Researcher: The target is a DUF1330 domain-containing protein from Rhodobacterales: MSDTNPVYMIVMLEIDDMPTFFEDYANPLQAIHARHGVEVLAATPAPTVLEGDYTKSFTVLLKFASAEVHAEWWADPDYQPLRKRRHELTNTDTSLAMVVPTFTP

The starting antibody Fv, numbered sequentially along each chain, is: VH: QITLKESGPTLVKPTQTLTLTCTVSGFSLTNANVHWIRQPPGKALEWLGVIYRNGITKYNAAFMSRLTITKDNSKNQVVLTMNNMDPVDTATYYCARTGQFKSWIDYWGQGTLVTVSS VL: DIQMTQSPSSLSASVGDRVTITCKASQDIMYLLAWYQQKPGKAPKLLIYDASKLQTGVPDRFSGSGYGTDFTFTISSLQPEDIATYFCQQSKAYPRTFGQGTKLEIK

In silico complex, binder last:
């Protein structure tokens, strides 16, 4: 199929209500993660900030087996209502989500 | 300077409706979520519900059939209404807030004791 | 519901003593735990948020630690003004739930 290079998704969220975020978004998202083989490498409300001003309320690192797997996950029809719910529960002006490739030196 | 203060009746008869008002100062209700929490004598605190900055509410399932939380942003007031009171509902009732985009409660009211008895 | 089990329920100690209070969650709550102090007749006051972060204006003799299910609150050197009830609160899930409280007295 495609290259076996994984891609990573870095997510930094400013969440208005943490329990509702877990109940309505993060918990039901786990089934969609399982369907696509997504690995949750890190998910924390309290990263250790070594330098700079970082005040986001939740930080996530996800691993996808390839860019195609990420695209399939992102486009999953069951994900779309969860994505909408995440936007309702977060400050979309200050929250960030990005996909980065595997580093190839 | 951030304060919350509960007011309302201290004695209620069984089956009556309790109405408590939380008056806030030092912040806008458009910038914080307000929770209602109670403590029965000798027992742990119990979370009742929350009203969000935008007016949406969420209730503890154990109480949601008889619990209503409303607010008036211009009056700096959040109101708890609890129907069909019973002696087991005797408790100190608190209002408390979570700041914008924070998960923890940072300020509490002093609480008001409500006794439910005949 | 996530149950929070706090111990001890009461504690008597001398000025200058190190005091330790624990909370255990029935489920993984990550770092989403806060510690509160409530003096008699007063509103509860936030001391520690996110398990270990000190609220602004709180003396550094207060500290917290833990992750997941087991959490510890410590007063490194007890002062006379620390007479209070202390309790933990989880914010991972609704309903938010609380430890039973620890009543701290000075000998």
């Amino acid at each position: 199929m495609s290259d076996t290079n994984p891609v990573y998704m870095i997510v930094m969220l400013e969440i208005d209500d943490m329990p509702t975020f877990f109940e309505d978004y993060a918990n039901p998202l786990q089934a969609i993660h399982a369907r696509h083989g997504v690995e949750v490498l890190a998910a924390t409300p309290a990263p250790t900030v070594l330098e700079g001003d970082y005040t986001k309320s939740f930080t996530v690192l996800l691993k996808f087996a390839s860019a195609e797997v990420h695209a399939e996950w992102w486009a999953d029809p069951d994900y779309q209502p969860l994505r909408k719910r995440r936007h309702e529960l977060t400050n979309t002006d200050t929250s960030l989500a990005m996909v980065v490739p595997t580093f190839t030196p | 300077q951030i304060t919350l203060k509960e007011s309302g009746p201290t004695l209620v008869k069984p089956t009556q409706t309790l109405t408590l008002t939380c008056t806030v100062s030092g912040f806008s209700l458009t910038n914080a979520n307000v929770h209602w929490i109670r403590q029965p004598p000798g027992k742990a605190l119990e979370w009742l519900g929350v009203i969000y900055r935008n007016g949406i509410t969420k209730y503890n399932a154990a109480f949601m059939s008889r619990l209503t939380i409303t607010k008036d942003n211009s009056k700096n007031q959040v109101v708890l209404t609890m129907n069909n009171m019973d002696p087991v509902d005797t408790a100190t009732y608190y209002c408390a807030r979570t700041g914008q985009f924070k998960s923890w409660i940072d300020y509490w009211g002093q609480g008001t004791l409500v006794t439910v008895s005949s | 519901d996530i149950q929070m089990t706090q111990s001890p329920s009461s504690l008597s100690a001398s000025v200058g003593d190190r005091v330790t209070i624990t909370c255990k969650a029935s489920q993984d709550i990550m770092y989403l735990l806060a510690w509160y102090q409530q003096k008699p007749g007063k509103a509860p006051k936030l001391l520690i948020y996110d398990a270990s972060k000190l609220q602004t204006g709180v003396p550094d003799r207060f500290s917290g630690s833990g992750y997941g299910t087991d959490f510890t609150f410590t007063i490194s050197s007890l002062q006379p003004e620390d007479i209070a009830t202390y309790f933990c609160q989880q914010s991972k899930a609704y309903p938010r739930t609380f430890g039973q409280g620890t009543k701290l007295e000075i000998k």

Modeller: All structures and binding effects here are computed rather than measured, so they may be mistaken.

Researcher: Is light-chain M to F at position 30 expected to keep, gain or lose binding?

Modeller: Likely to keep it. Light-chain M30 lies against target F22, A43, P45 and F58, while phenylalanine retains only F22. The narrower contact has no evident cost or benefit, so the starting design remains our template, the best design so far.

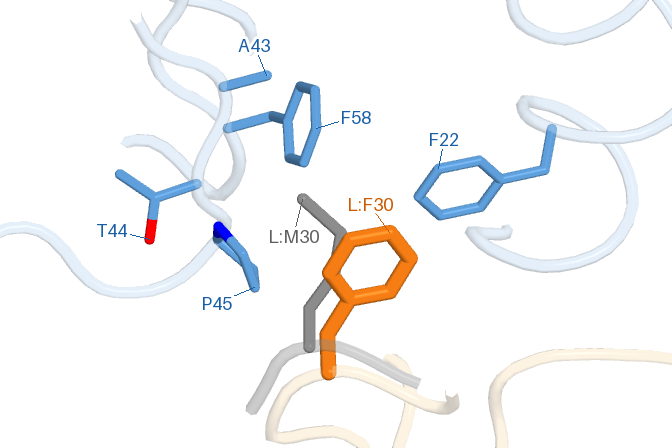
Light-chain M to F at position 30, with the old side chain gray, the new one orange, and target F22, A43, T44, P45 and F58 blue. These views use one predicted model apiece and draw its polar contacts as dashes; some don't hold up in repeat predictions, and the text doesn't count them.

Researcher: Suppose someone swaps light-chain K to Y at position 92. Is that an upgrade?

Modeller: No, a large predicted downgrade. The lysine rests against target F22, but with tyrosine the antibody has no reliable modelled placement. A rigid ring may not fit where a flexible chain does.

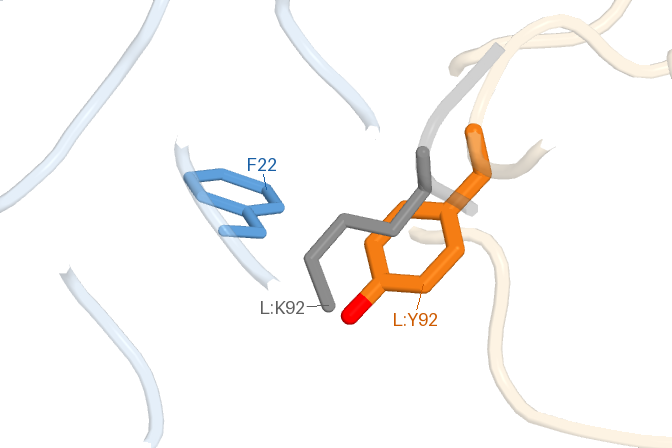
Light-chain K to Y at position 92, beside target F22.

Researcher: Would a candidate with light-chain K to R at position 92 beat the template?

Modeller: Probably not; they are predicted to be even. Arginine preserves the contact with target F22, suggesting that either long, positively charged side chain suits this spot. The template keeps lysine.

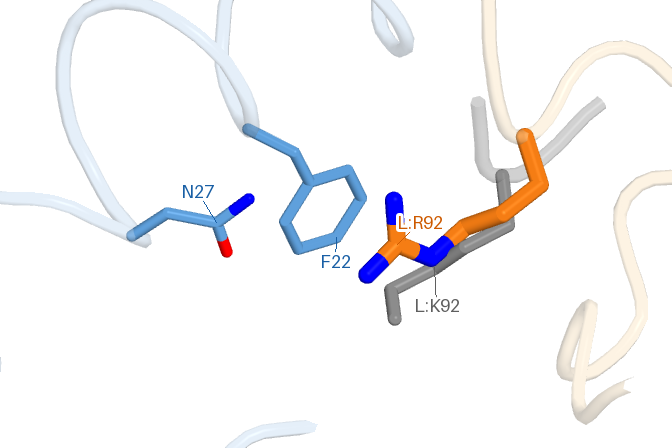
Light-chain K to R at position 92, with target F22 and N27.

Researcher: What is expected of binding with light-chain Y to K at position 94?

Modeller: A heavy loss is likely. The tyrosine hydrogen-bonds to target D17 and lies against D17 and P19, whereas the lysine candidate yields no trustworthy complex. A charge opposite to the aspartate's apparently cannot replace the ring and its hydrogen bond.

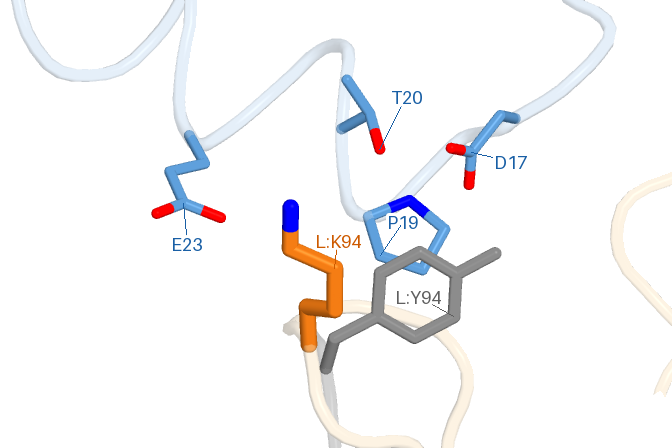
Light-chain Y to K at position 94, with target D17, P19, T20 and E23.

Researcher: Would heavy-chain F to Y at position 101, together with light-chain K to F at position 92, be an upgrade?

Modeller: No, a steep downgrade in the prediction. In the template, heavy-chain F101 nestles among target E14, I15, D16 and N91, and light-chain K92 meets target F22. The candidate's contacts are too uncertain to describe. Another ring at position 92 is a plausible cause, but neither mutation is tested alone.

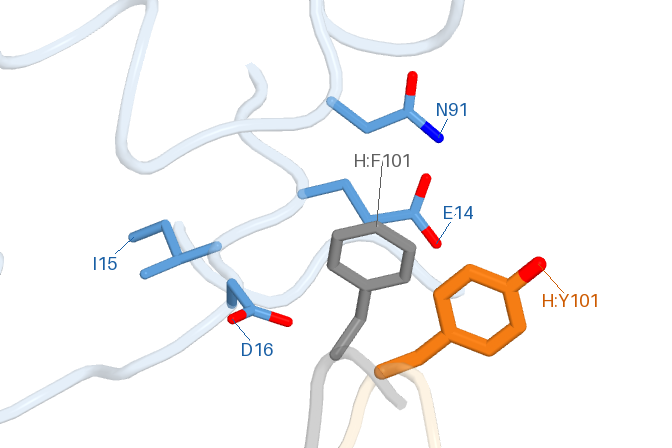
Heavy-chain F to Y at position 101, laid onto the template's pose, with target E14, I15, D16 and N91.

Researcher: Assuming a candidate combines heavy-chain R to W at position 53 with light-chain K to Y at position 92, does it beat the template?

Modeller: It is predicted to fall far short, with no dependable pose. Tryptophan cannot form the arginine's salt bridge to target D16. However, the light-chain tyrosine is already very damaging alone, so this says little about heavy-chain position 53.

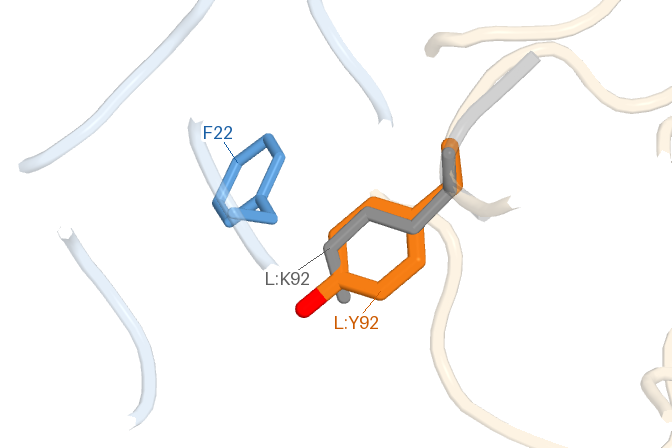
Light-chain K to Y at position 92, laid onto the template's pose, beside target F22.

Researcher: Should I expect light-chain Y to N at position 31 to keep, gain or lose binding?

Modeller: Expect a large gain, and this candidate becomes the template. Tyrosine contacts target P45 and A46, while asparagine meets only P45. A smaller polar residue may sit more comfortably against this loop, though the contacts alone don't explain so big a change.

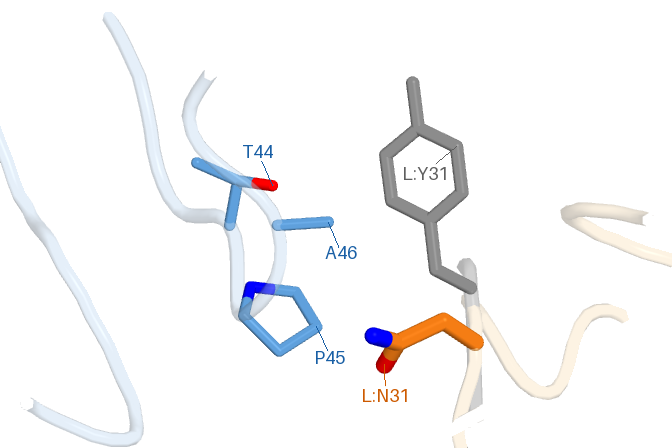
Light-chain Y to N at position 31, with target T44, P45 and A46.

Researcher: Suppose the mutation is heavy-chain S to L at position 103. An upgrade?

Modeller: No, a severe computed downgrade. The serine hydrogen-bonds to the backbone of target M18. Leucine still touches M18 but has no hydroxyl to make that bond. Light-chain L32 gains contact with target P45, yet light-chain R96 loses its salt bridge to target D17, so the bulk may also disturb neighbouring residues.

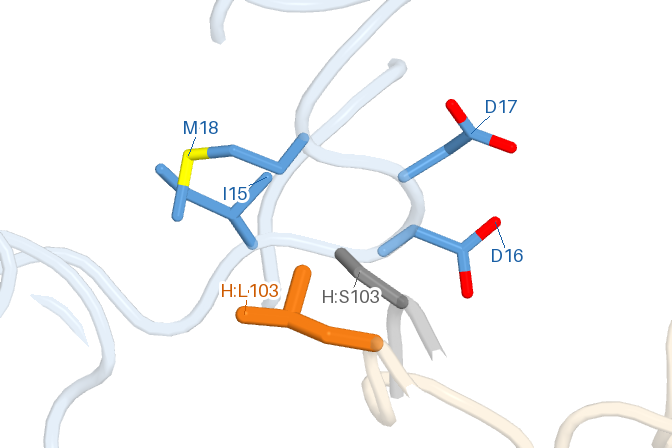
Heavy-chain S to L at position 103, with target I15, D16, D17 and M18.

Researcher: Would heavy-chain Y to L at position 52, plus heavy-chain N to I at position 54, outdo the template?

Modeller: Most likely, yes; predicted binding improves, and both are carried forward. Leucine gives up the tyrosine's hydrogen bond to target T20 but lies against both D17 and T20. Isoleucine grazes target E88 and L89, where asparagine has no steady contact.

Nearby, heavy-chain R53 settles against target D16, heavy-chain I56 meets target R85, and heavy-chain K58 gains a salt bridge to target D24, while light-chain Y94 loses its packing against target D17. The benefit may come from this wider adjustment, and neither mutation can take sole credit.

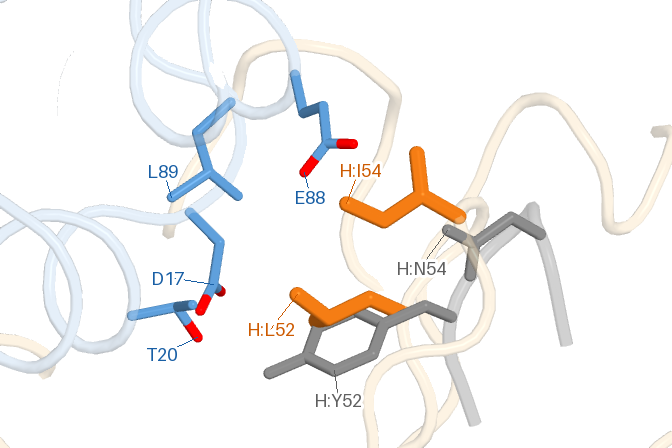
Heavy-chain Y to L at position 52 and N to I at position 54, with target D17, T20, E88 and L89.

Researcher: How is binding expected to fare with light-chain L to M at position 32?

Modeller: It likely holds steady, so leucine stays. Methionine extends the contact from target M18 to F22 and P45, and heavy-chain K58 picks up target T20. However, light-chain framework residue Y67 loses its hydrogen bond to target T44 and its contact with A46. These changes may cancel out.

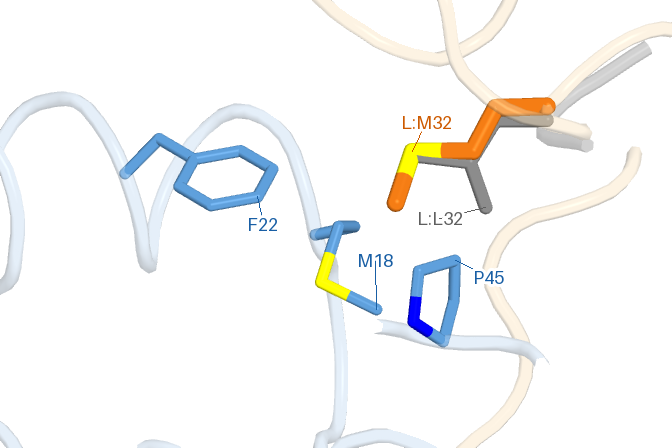
Light-chain L to M at position 32, with target M18, F22 and P45.

Researcher: Is light-chain S to Y at position 91 an upgrade?

Modeller: Yes, a predicted upgrade, and it joins the template. Serine and tyrosine both only brush target M18 and P19, so direct contacts don't explain it. The ring might help support the antibody's own loops, but that is conjecture.

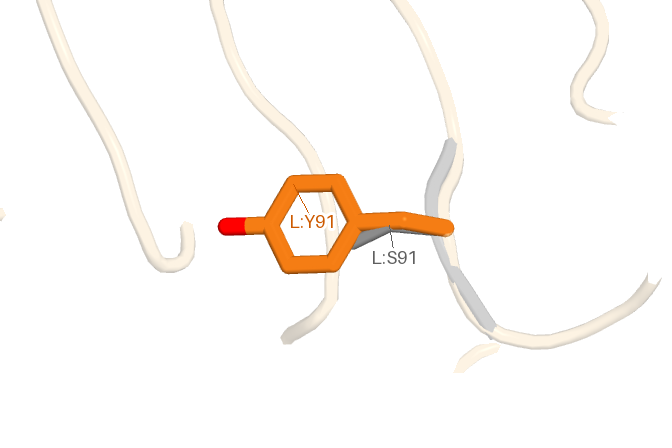
Light-chain S to Y at position 91, with no target residue close enough to be drawn.

Researcher: If built, would a candidate with heavy-chain I to V at position 56 beat the template?

Modeller: Probably not; they are modelled as level, and isoleucine stays. The shorter valine scarcely reaches target R85, which isoleucine rests against, and heavy-chain I54 loses contact with target E88. Neither contact seems decisive.

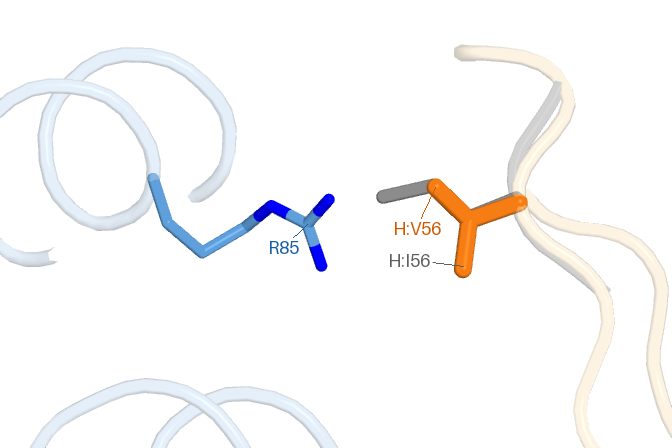
Heavy-chain I to V at position 56, beside target R85.

Researcher: Does light-chain Y to F at position 91 keep, gain or lose binding?

Modeller: It is expected to keep it. Both rings only skim target M18 and P19. The hydroxyl appears dispensable, which points to the ring as the advantage over serine. The template retains tyrosine.

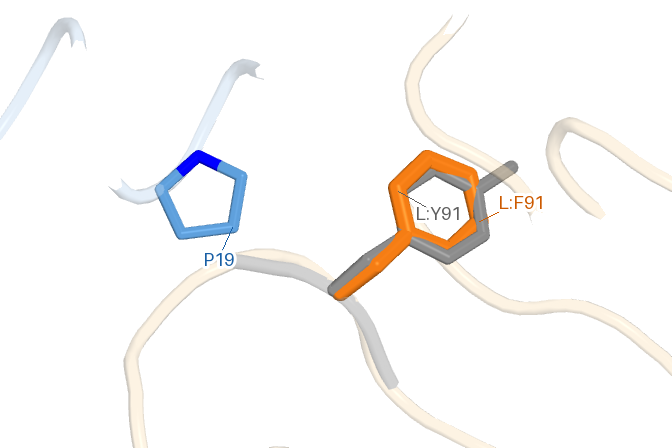
Light-chain Y to F at position 91, near target P19.

Researcher: Suppose someone tries heavy-chain I to E at position 56. Would that be a step up?

Modeller: No, the prediction is more of a wash, so it isn't adopted. Glutamate turns the contact with target R85 into a salt bridge, but sits near the like charges of target D24 and E88. Heavy-chain K58 also ends up near the positive R85. Meanwhile, heavy-chain L52 loses target D17 and T20, and heavy-chain I54 loses target E88. Repulsion and lost packing plausibly offset the new bridge.

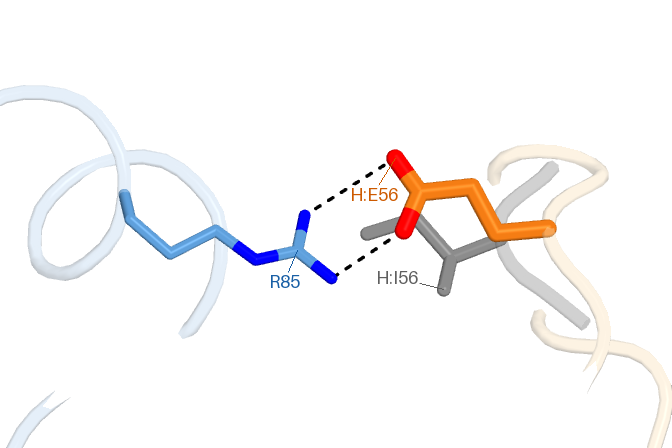
Heavy-chain I to E at position 56, beside target R85.

Researcher: Would light-chain N to Y at position 31 come out ahead of the template?

Modeller: No, it is predicted to fall short, so asparagine stays. Restoring tyrosine adds target A46 to the contact with P45, but light-chain Y67 loses its own contact with A46. The two rings may compete for room, which fits the earlier preference for asparagine.

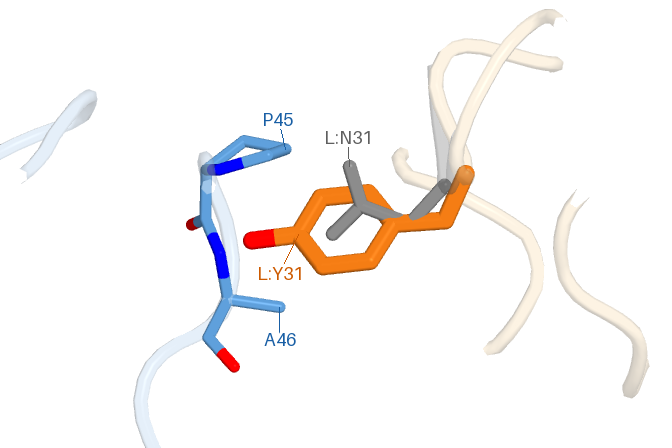
Light-chain N to Y at position 31, with target P45 and A46.

Researcher: What is the expected effect on binding of heavy-chain G to R at position 99?

Modeller: Likely little change, and glycine stays. Either residue makes only glancing contact with target D16. Arginine forms no salt bridge there, so merely placing a positive charge nearby seems insufficient.

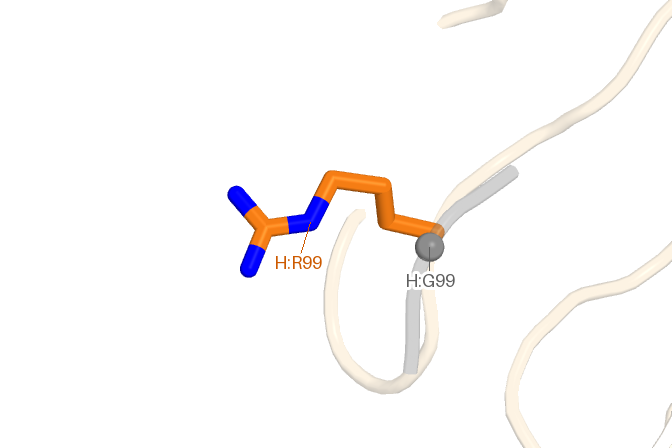
Heavy-chain G to R at position 99, with no target residue near enough to be drawn.

Researcher: Would swapping heavy-chain K to R at position 102 be an upgrade?

Modeller: No, a computed tie, so lysine remains. Lysine lightly touches target I15, D16 and D17, and arginine just reaches I15 and D16. The charge is unchanged and neither engages firmly, which may be why so little happens.

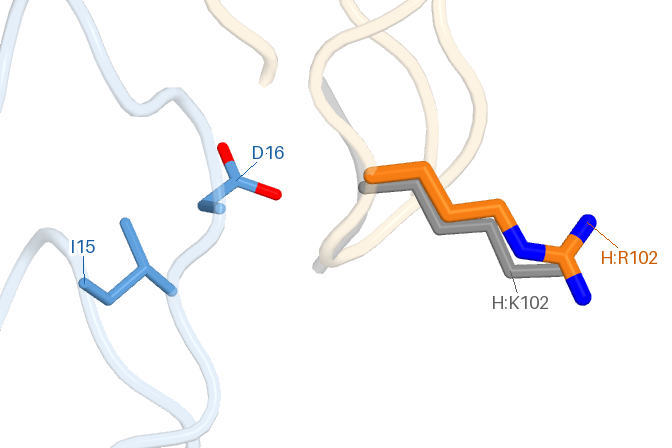
Heavy-chain K to R at position 102, with target I15 and D16.

Researcher: Which candidate is best overall?

Modeller: The one combining light-chain Y to N at position 31 and S to Y at position 91 with heavy-chain Y to L at position 52 and N to I at position 54. It is predicted to bind far better than the start, with a confidently modelled interface.

Its sequence is: VH: QITLKESGPTLVKPTQTLTLTCTVSGFSLTNANVHWIRQPPGKALEWLGVILRIGITKYNAAFMSRLTITKDNSKNQVVLTMNNMDPVDTATYYCARTGQFKSWIDYWGQGTLVTVSS VL: DIQMTQSPSSLSASVGDRVTITCKASQDIMNLLAWYQQKPGKAPKLLIYDASKLQTGVPDRFSGSGYGTDFTFTISSLQPEDIATYFCQQYKAYPRTFGQGTKLEIK

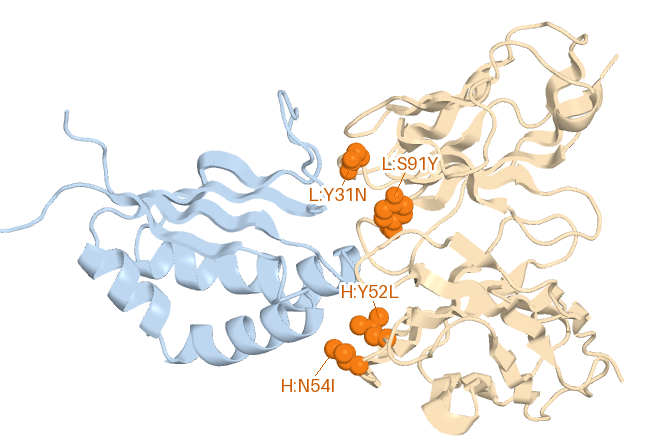
The whole final complex, with the target pale blue, the binder pale orange, and side chains that differ from the start as orange spheres.

Researcher: What does this target want from a binder?

Modeller: The predictions favor charged and hydrogen-bonding partners for its acidic stretch. Salt bridges join heavy-chain R53 to target D16, heavy-chain K58 to target E23 and D24, and light-chain R96 to target D17. Heavy-chain N33 and the backbone of heavy-chain F101 hydrogen-bond to target D16, and F101 also lies against target E14, I15, D16, T90 and N91. Most of these roles rest on the modelled structure. Single mutations support keeping light-chain Y94, which bonds to target D17, and the small, polar heavy-chain S103, which bonds to the backbone of target M18.

On the target's nonpolar patch of M18, F22 and P45, they favor hydrophobic residues at light-chain positions 30 and 32, a compact asparagine at 31, and lysine or arginine at 92. They also favor an aromatic ring at light-chain position 91, despite its scant contact, and heavy-chain L52 and I54 as a pair. Heavy-chain positions 56, 99 and 102 tolerate the mutations tried without benefiting.

The predictions argue against tyrosine at light-chain position 31, aromatic rings at light-chain 92, lysine at light-chain 94 and leucine at heavy-chain 103. They also suggest weighing any new contact or salt bridge against what its neighbours lose.